The target is Coenzyme PQQ synthesis protein D, from the Terrabacteria group.

Target sequence: MKIKIKEGFLLRKVAGDHVVVPVGEAGKVFHGMIRLNDTGAFLWEQCRKETTKEQVLQAMAEKYEVDESVAADDLDRFLQQLRNAEILEETNE

Starting antibody Fv, with VH and VL each numbered sequentially: VH: EVQLVQSGAEVKKPGASVKVSCKASGYTFTDYSIHWVRQAPGQGLEWIGGINPFLEMIYYRRKFQGRVTMTADTSTSTVYMELSSLRSEDTAVYYCARVLYSAGGPRPILAYWGQGTLVTVSS VL: DVQVTQSPSSLSASVGDRVTITCRSSQSLLRSNGKNYLSWYLHKPGKAPQLLIYDASTRASGVPDRFSGSGSGTDFTLTISSLQPEDFATYYCLQNRELPPTFGQGTKVEIK

Structure prediction before any mutation:
């Protein structure tokens, strides 16, 4: 399973905050703004280009001192929020 | 039993900020998003935004860009909405509401509501 | 933004009457999963809003049988089959298909 954030959602740092700005076609269908904390911004950046859940988990392990099962649960919850917002692309390999 | 209890009424001057709290109980705090809706005098309901306490992912209406901040404190099961650069048209009753389904996103079904907080902005 | 418009803006009715409120959306609220992303809320002065109907036709827990929702696509109806004294309120529809979620302007129901 490969995952990627849809095109047109740009992550910017504004006054110390991580803000996702929908632009182009995404801005036509998503008329709101998203703000993320530091961990959310990290996970967002890992999913900006096509990746896998396993690769994101590896990146989390390298950045944080966190239990593997907690990291997997946190990632699943993050991905589900993106699915619910309809900004996550998922492709079977 | 799901309950949302909001902080008390506030009176503010234009240009100030207000921070409204919403204390949640009766469920697993991090499983559900809390959204904010306001009603100005003589007006209808207006959605402001929402926060998922997990990772503090915040969705908000574009018109509030630069003026709204939401945070969550998992140790007290409380969300906060702060609105800055207040104007007289920000005078309203502000409600917090929890979504019906877990892992919500920007598409809320607002099932459980707080009692409301009157914010008055006057000079 | 998706606009939702309610009709009428206000109405007066007697206890026992059948009341119908409509909500029209500027865009279809039907998604490929077969659900219409529209909900109805009741709001009394000095009280918090209360969820009545979601997904256009599903009654929320604890809501009396006299409340029903119908419609699909762009046209939706809330029906109160036999108006009770406690049903005096302003009613709002909310579309939650597109961000931002947007409310209709409200329909005030007055009991004669």
């Amino acid at each position: 399973m490969k995952i990627k954030i849809k095109e047109g959602f740009l992550l910017r740092k504004v006054a110390g905050d991580h803000v996702v700005v929908p632009v182009g076609e995404a801005g036509k269908v998503f008329h709101g703004m998203i703000r993320l904390n530091d961990t959310g911004a990290f996970l967002w950046e890992q999913c900006r280009k096509e990746t896998t859940k396993e690769q994101v988990l590896q990146a989390m392990a390298e950045k944080y001192e966190v239990d593997e099962s907690v990291a997997a649960d946190d990632l699943d919850r993050f991905l589900q929020q993106l699915r619910n917002a309809e900004i996550l692309e998922e492709t079977n390999e | 039993e799901v309950q949302l209890v909001q902080s008390g009424a506030e009176v503010k001057k234009p240009g100030a900020s207000v921070k409204v709290s919403c204390k949640a109980s009766g469920y697993t705090f991090t499983d559900y998003s809390i959204h904010w809706v306001r009603q100005a005098p003589g007006q209808g309901l207006e959605w402001i935004g929402g926060i998922n306490p997990f990772l503090e992912m915040i969705y908000y209406r574009r018109k509030f860009q630069g003026r709204v901040t939401m945070t969550a404190d998992t140790s007290t099961s409380t969300v906060y909405m702060e609105l800055s650069s207040l104007r007289s048209e920000d005078t309203a009753v502000y409600y917090c509401a929890r979504v019906l389904y877990s892992a919500g996103g920007p598409r809320p079904i607002l099932a459980y509501w707080g009692q409301g907080t009157l914010v008055t902005v006057s000079s | 933004d998706v606009q939702v418009t309610q009709s009428p803006s206000s109405l007066s009715a007697s206890v026992g009457d059948r009341v119908t409120i409509t909500c029209r959306s500027s865009q279809s609220l039907l998604r490929s999963n077969g659900k219409n992303y529209l909900s109805w809320y009741l709001h009394k002065p000095g009280k918090a809003p209360q969820l009545l109907i979601y997904d256009a036709s599903t009654r929320a827990s604890g809501v009396p049988d006299r409340f029903s929702g119908s419609g699909s696509g762009t046209d939706f109806t809330l029906t109160i089959s036999s108006l009770q004294p406690e049903d005096f309120a302003t009613y709002y529809c909310l579309q939650n298909r597109e961000l931002p979620p947007t409310f209709g302007q409200g329909t005030k129901v007055e009991i004669k």

All structures and outcomes here are computed predictions, and none has been tested by experiment.

VH Tyr59, in CDR-H2, rests against the target's Phe30, Ile34 and Ala85. What does VH Y59S do to predicted affinity?

It reduces it sharply, and the starting design remains the current lead. The variant cannot be placed on the target with confidence, so its contacts are unknown. Serine is probably too small and polar to cover this hydrophobic patch.

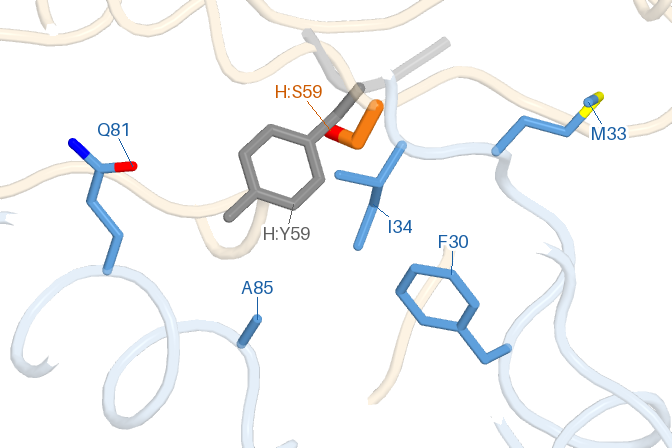
VH Y59S is shown with the old side chain gray, the new one orange, and target residues including Phe30, Ile34 and Ala85 blue. Dashes in these pictures mark polar contacts in a single prediction; the discussion ignores those that don't recur across predictions.

VL Leu99, in CDR-L3, touches target Phe30 and Gly32 and shares a backbone hydrogen bond with His31. Does VL L99V push modelled affinity up or down?

Up, and the edit is carried forward. Valine gives up Gly32 but keeps the other contacts. VH Pro106 now reaches target Phe30, VH Arg107 meets Ala85, and VL Asp1 gains a hydrogen bond to His31, although VH Thr69 loses one to Arg35. The shorter side chain may let neighboring loops settle closer to the target.

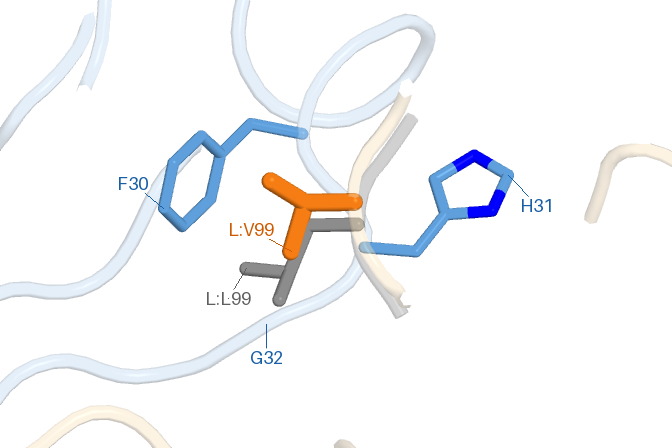
VL L99V is shown beside target Phe30, His31 and Gly32.

VH Asp31, in CDR-H1, forms a salt bridge with target Arg77. True or false: VH D31P is predicted to bind less tightly than the current lead?

False; predicted binding is roughly equal, and the edit is not kept. Proline makes no lasting contact, VH Asn52 loses its hydrogen bond to target Gln81, and VH Ala103 leaves Gln80. The salt bridge seems to contribute little, perhaps because water competes for both charges.

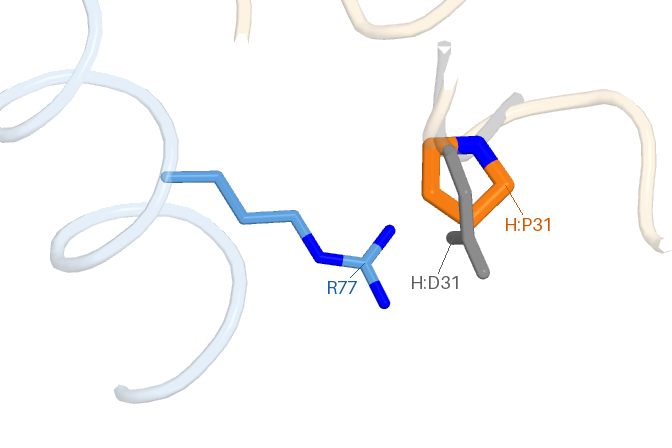
VH D31P is shown with target Arg77.

In the current lead, VH Tyr59 lies against target Phe30 and Ile34. Is VH Y59L expected to strengthen, weaken or preserve binding?

It weakens it, by this estimate, so tyrosine stays. Leucine touches target Phe30 and Gly32 but misses Ile34. VH Pro106 also loses target Phe30, and VH Gly104 its hydrogen bond to Asn84. Together with the serine result, this suggests that the patch needs the breadth of an aromatic ring as well as a hydrophobic partner.

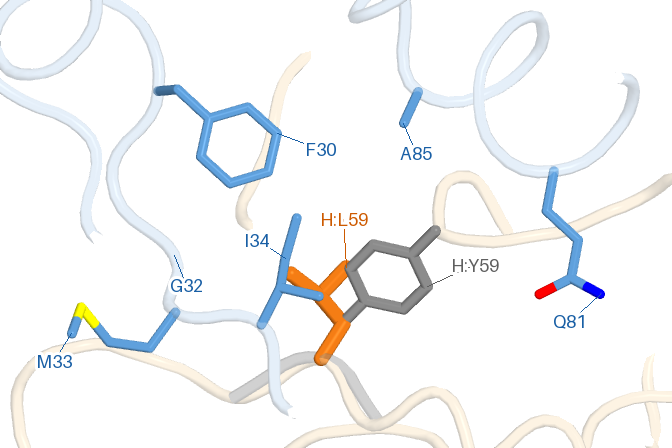
VH Y59L is shown near target Phe30, Gly32 and Ile34.

VH Pro106, in CDR-H3, sits against target Phe30 and Ala85. What does VH P106W do to computed affinity?

It reduces it, and the edit is dropped. Tryptophan keeps both contacts and adds target Ile34, but among other shifts, VH Met57 and VH Tyr59 lose their hold on that residue. The large ring appears to displace neighbors that already fit.

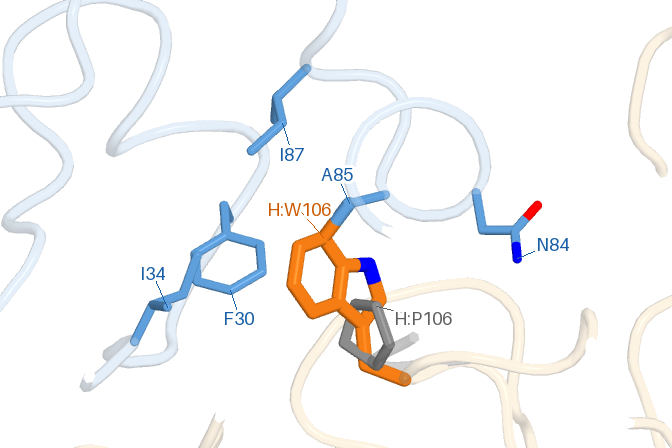
VH P106W is shown with target Phe30, Ile34 and Ala85.

VH Gly105, in the same loop, only grazes target Asn84. Which way does VH G105N move predicted affinity?

Down, so glycine stays. Asparagine finds no steady partner. Some contacts appear elsewhere, but VH Gly104 loses its hydrogen bond to target Asn84, VH Ala103 leaves Gln80, and VH Met57 leaves Ile34. Glycine may allow a loop shape that a side chain disturbs.

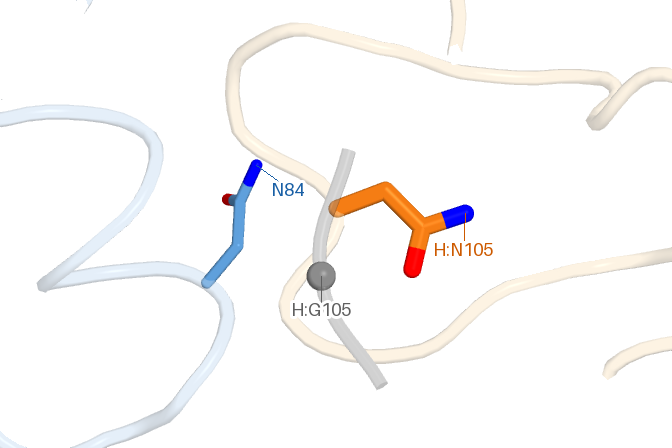
VH G105N is shown near target Asn84, with the old binder laid onto the new pose.

VH Leu55, in CDR-H2, contacts target Thr39 and Phe78, and its backbone hydrogen-bonds to Asn37. Is it true that VH L55V loosens modelled binding?

No; it is roughly equal, and the current lead stands. Valine keeps target Asn37 and Phe78 but falls short of Thr39. VH Tyr59 gains a hydrogen bond to the backbone of target Gln81, while VH Asn52 loses its bond to that residue. Leucine's extra reach seems dispensable.

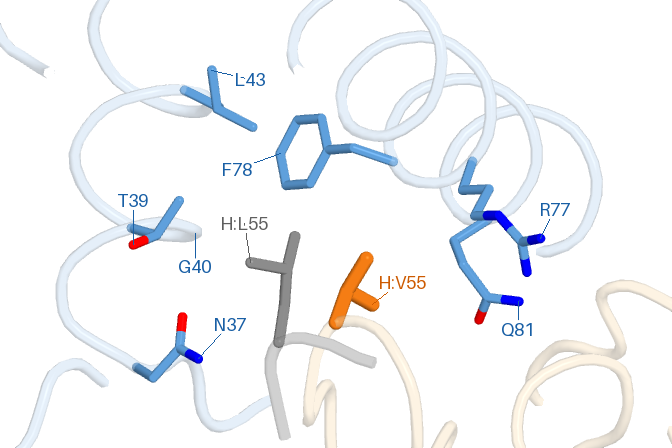
VH L55V is shown with target Asn37, Thr39 and Phe78.

VH P106T replaces the proline lying on target Phe30 and Ala85. What is the best estimate of its effect on binding?

Binding is predicted to weaken, and proline stays. Threonine touches the same residues, but VH Gly104 and VH Arg107 lose hydrogen bonds to target Asn84 and Ala85, respectively, and VH Met57 loses Ile34. Since both a large and a small replacement fall short, proline's rigid ring probably helps shape the loop.

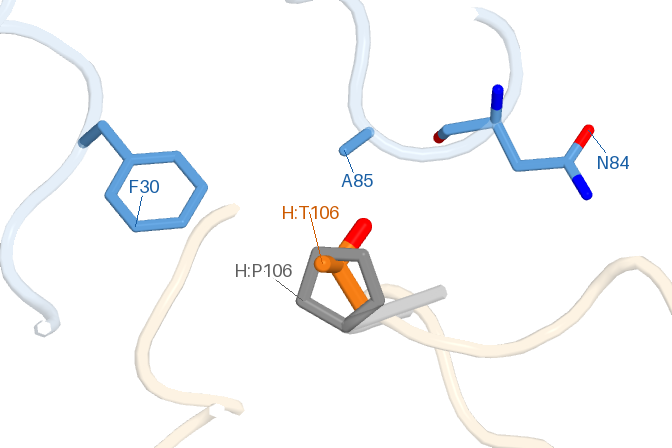
VH P106T is shown beside target Phe30, Asn84 and Ala85.

VH Phe54, in CDR-H2, leans on Asp74 and Arg77 in a target helix. What does VH F54L do to expected affinity?

It leaves it about the same, and the edit is not adopted. Leucine keeps only Arg77. VH Leu55 trades target Thr39 for Arg77, and VH Tyr59 replaces VH Asn52 in hydrogen-bonding to Gln81. An aromatic ring seems optional against these charged residues.

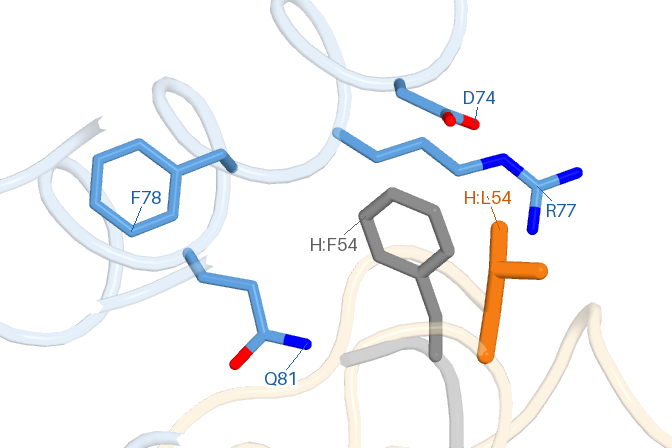
VH F54L is shown with target Asp74, Arg77, Phe78 and Gln81.

VL Val99 touches target Phe30 and pairs backbones with His31. Does VL V99I send computed affinity up or down?

Neither direction, it seems, so valine stays. Isoleucine makes the same contacts. Both residues branch close to the backbone, and in this setting there is apparently room for the extra carbon.

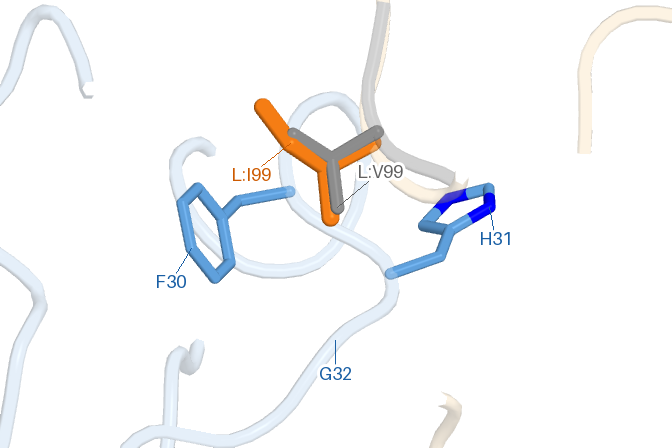
VL V99I is shown beside target Phe30, His31 and Gly32.

VL Glu98, in CDR-L3, just brushes target Val29. True or false: the VL E98Y variant has weaker predicted binding?

False; it is about equal, and the current lead is unchanged. Tyrosine settles on nothing in the target. This position probably lies too near the edge for the change in charge or size to matter.

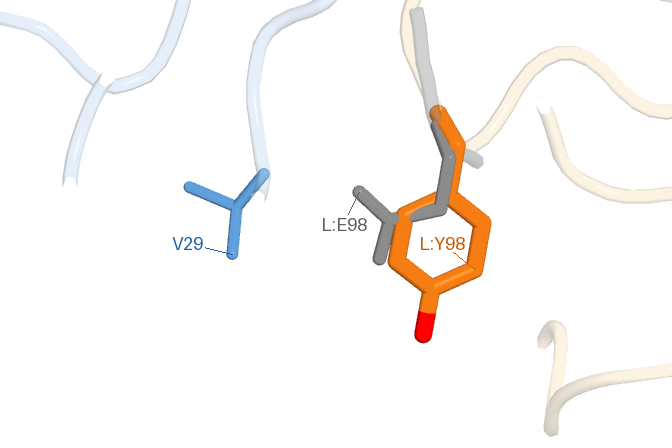
VL E98Y is shown with target Val29.

VH Glu56, in CDR-H2, makes only glancing contact with target Arg35, Leu36 and Asn37. Should VH E56F be expected to strengthen, weaken or preserve binding?

It weakens it, by this estimate, and is discarded. Phenylalanine lies against target Thr39, Asp74 and Phe78, so the contacts alone do not explain the loss. Reaching that surface might strain the loop.

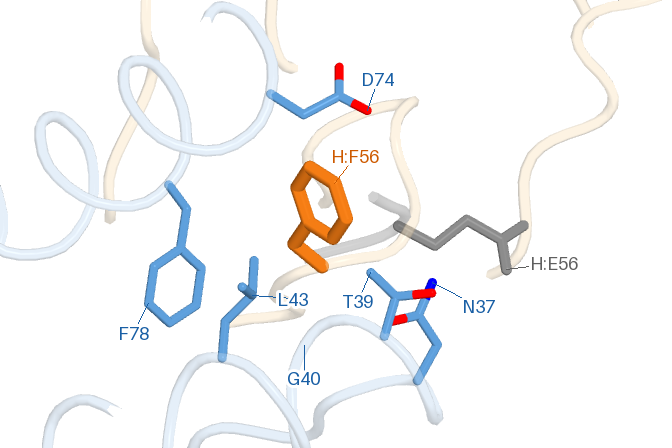
VH E56F is shown near target Thr39, Asp74 and Phe78, with the old binder laid onto the new pose.

The backbone of VH Gly104, in CDR-H3, hydrogen-bonds to target Asn84. What does VH G104T do to modelled affinity?

It raises it, and this variant becomes the current lead. Threonine only skims target Asn84, without the hydrogen bond, and VH Arg107 no longer presses against Ala85. The contacts do not account for the gain. One possibility is that threonine restricts a flexible loop, lowering the cost of ordering it on binding.

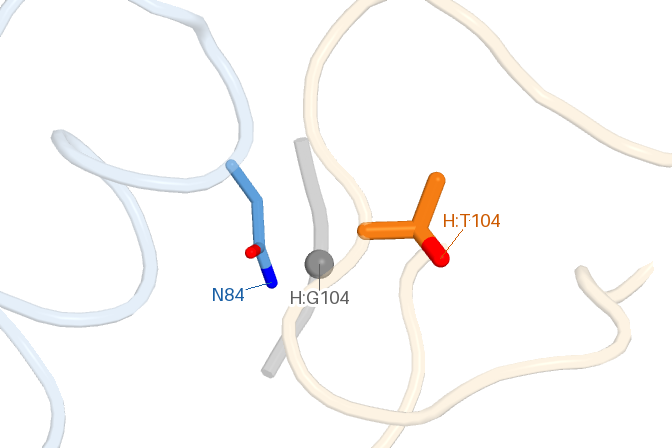
VH G104T is shown with target Asn84.

VH Leu55 still touches target Thr39 and Phe78 and bonds through its backbone to Asn37. Does VH L55N push predicted affinity up or down?

Up, and the edit joins the current lead. Asparagine keeps the backbone bond and exchanges the packing for a hydrogen bond to target Gln81. VH Asn52 stops resting against that glutamine, and VH Thr30 loses its backbone bond to target Arg77. Trimming leucine to valine makes little difference, so a polar partner for Gln81 may be worth more here than hydrophobic bulk.

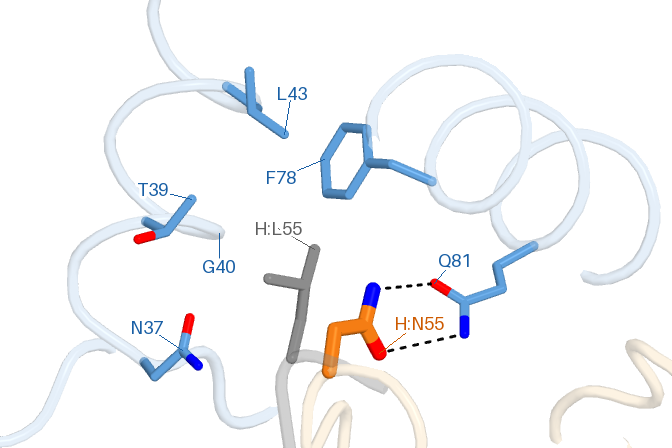
VH L55N is shown with target Asn37, Thr39, Phe78 and Gln81.

VH Pro106 still meets target Phe30 and Ala85, now with VH Thr104 nearby. True or false: in this setting, VH P106T is predicted to bind less tightly?

True, and by a wide margin, so it is rejected. Threonine again keeps both contacts. VH Arg107 moves its hydrogen bond from the backbone of target Ala85 to that of Asn84 and gains a salt bridge with Glu86, while VL Asp1 loses a hydrogen bond to His31. This step again suggests that proline positions its neighbors.

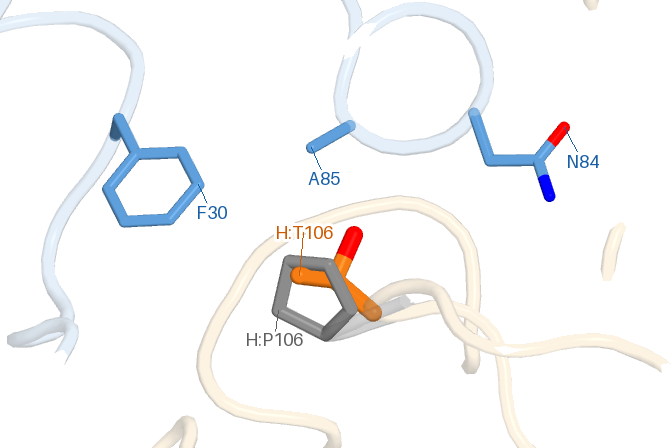
VH P106T is shown with target Phe30, Asn84 and Ala85.

VL V99L restores the starting residue where valine touches target Phe30 and bonds to the His31 backbone. Does it strengthen, weaken or preserve computed binding?

It weakens it greatly, by this estimate, and valine stays. Leucine adds target Gly32, but VH Pro106 loses Phe30. VH Arg107 shifts as in the previous step, and both it and VL Arg97 gain salt bridges with target Glu86. Leucine probably disturbs the fit around target Phe30 more than those charges can repay.

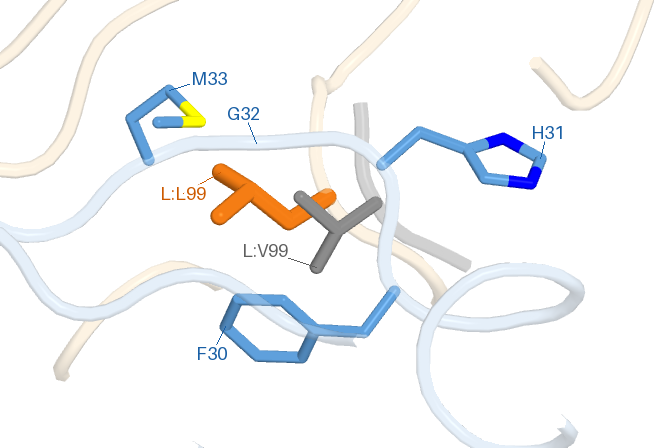
VL V99L is shown beside target Phe30, His31, Gly32 and Met33.

VH Met57, in CDR-H2, nestles among target Leu36, Phe78 and Gln81. What does VH M57W do to predicted affinity?

It reduces it severely, and methionine stays. Tryptophan keeps target Leu36 and Gln81 and adds Ile34 and Leu82, but loses Phe78. The space between strand and helix seems to suit a slim, flexible chain better than a rigid double ring.

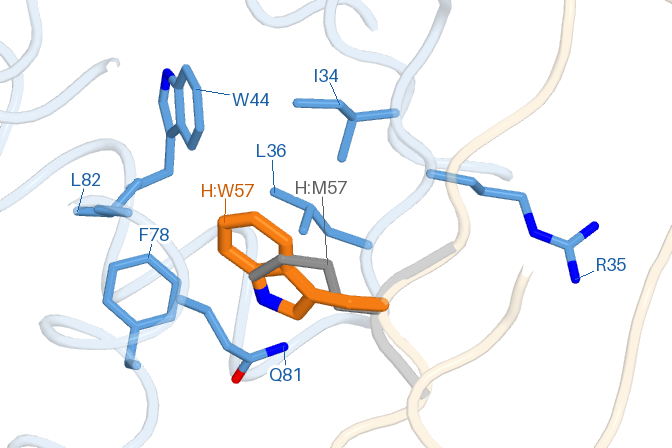
VH M57W is shown among target Ile34, Leu36, Phe78, Gln81 and Leu82.

VL Val99 holds target Phe30 and the His31 backbone as before. With VH L55N/G104T in place, does VL V99I move modelled affinity up or down?

Down, so the edit is left out. Isoleucine keeps valine's contacts, and VH Arg62 and VH Arg107 gain polar ones, but VH Pro106 loses target Phe30. The extra carbon, tolerated earlier, may now crowd an altered CDR-H3.

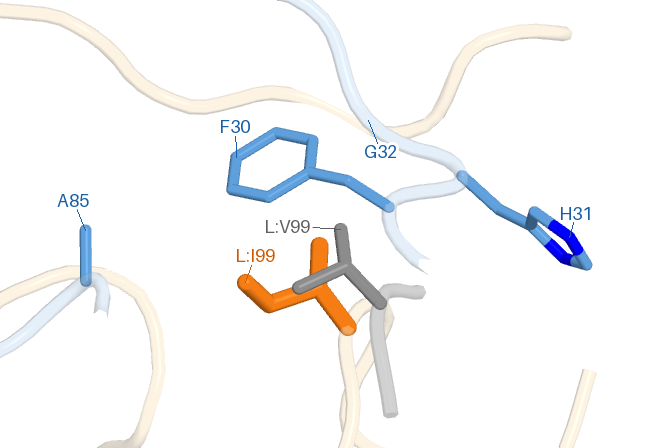
VL V99I is shown with target Phe30, His31, Gly32 and Ala85.

The best design overall combines VH L55N/G104T with VL L99V. It is predicted to bind far better than the start, with a confidently modelled interface.

Final sequence: VH: EVQLVQSGAEVKKPGASVKVSCKASGYTFTDYSIHWVRQAPGQGLEWIGGINPFNEMIYYRRKFQGRVTMTADTSTSTVYMELSSLRSEDTAVYYCARVLYSATGPRPILAYWGQGTLVTVSS VL: DVQVTQSPSSLSASVGDRVTITCRSSQSLLRSNGKNYLSWYLHKPGKAPQLLIYDASTRASGVPDRFSGSGSGTDFTLTISSLQPEDFATYYCLQNREVPPTFGQGTKVEIK

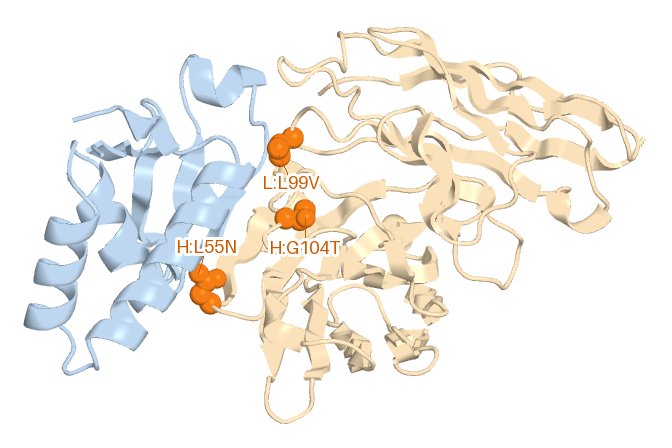
The final complex is shown with the target pale blue, the binder pale orange, and the side chains that differ from the start as orange spheres.

What, then, does this target want from a binder?

The predictions favor a close hydrophobic fit around target Phe30, Ile34 and Ala85, supplied by an aromatic VH Tyr59, a rigid VH Pro106 and a compact VL Val99. Beside them, a flexible VH Met57 fits against target Leu36 and Phe78. Backbone hydrogen bonds join VH Ile58, VH Tyr60 and VL Val99 to target Arg35, Met33 and His31, respectively. The predictions also favor a polar VH Asn55 facing target Gln81, and VH Thr104 next to VH Gly105. VH Asp31, VH Phe54 and VL Glu98 each tolerate the one replacement tried.

They disfavor shrinking VH Tyr59, replacing VH Pro106, or adding bulk at VH Glu56, VH Met57, VH Gly105 or, in the final setting, VL Val99. Extra contacts alone are a poor guide: new salt bridges to target Glu86 repeatedly accompany weaker predicted binding.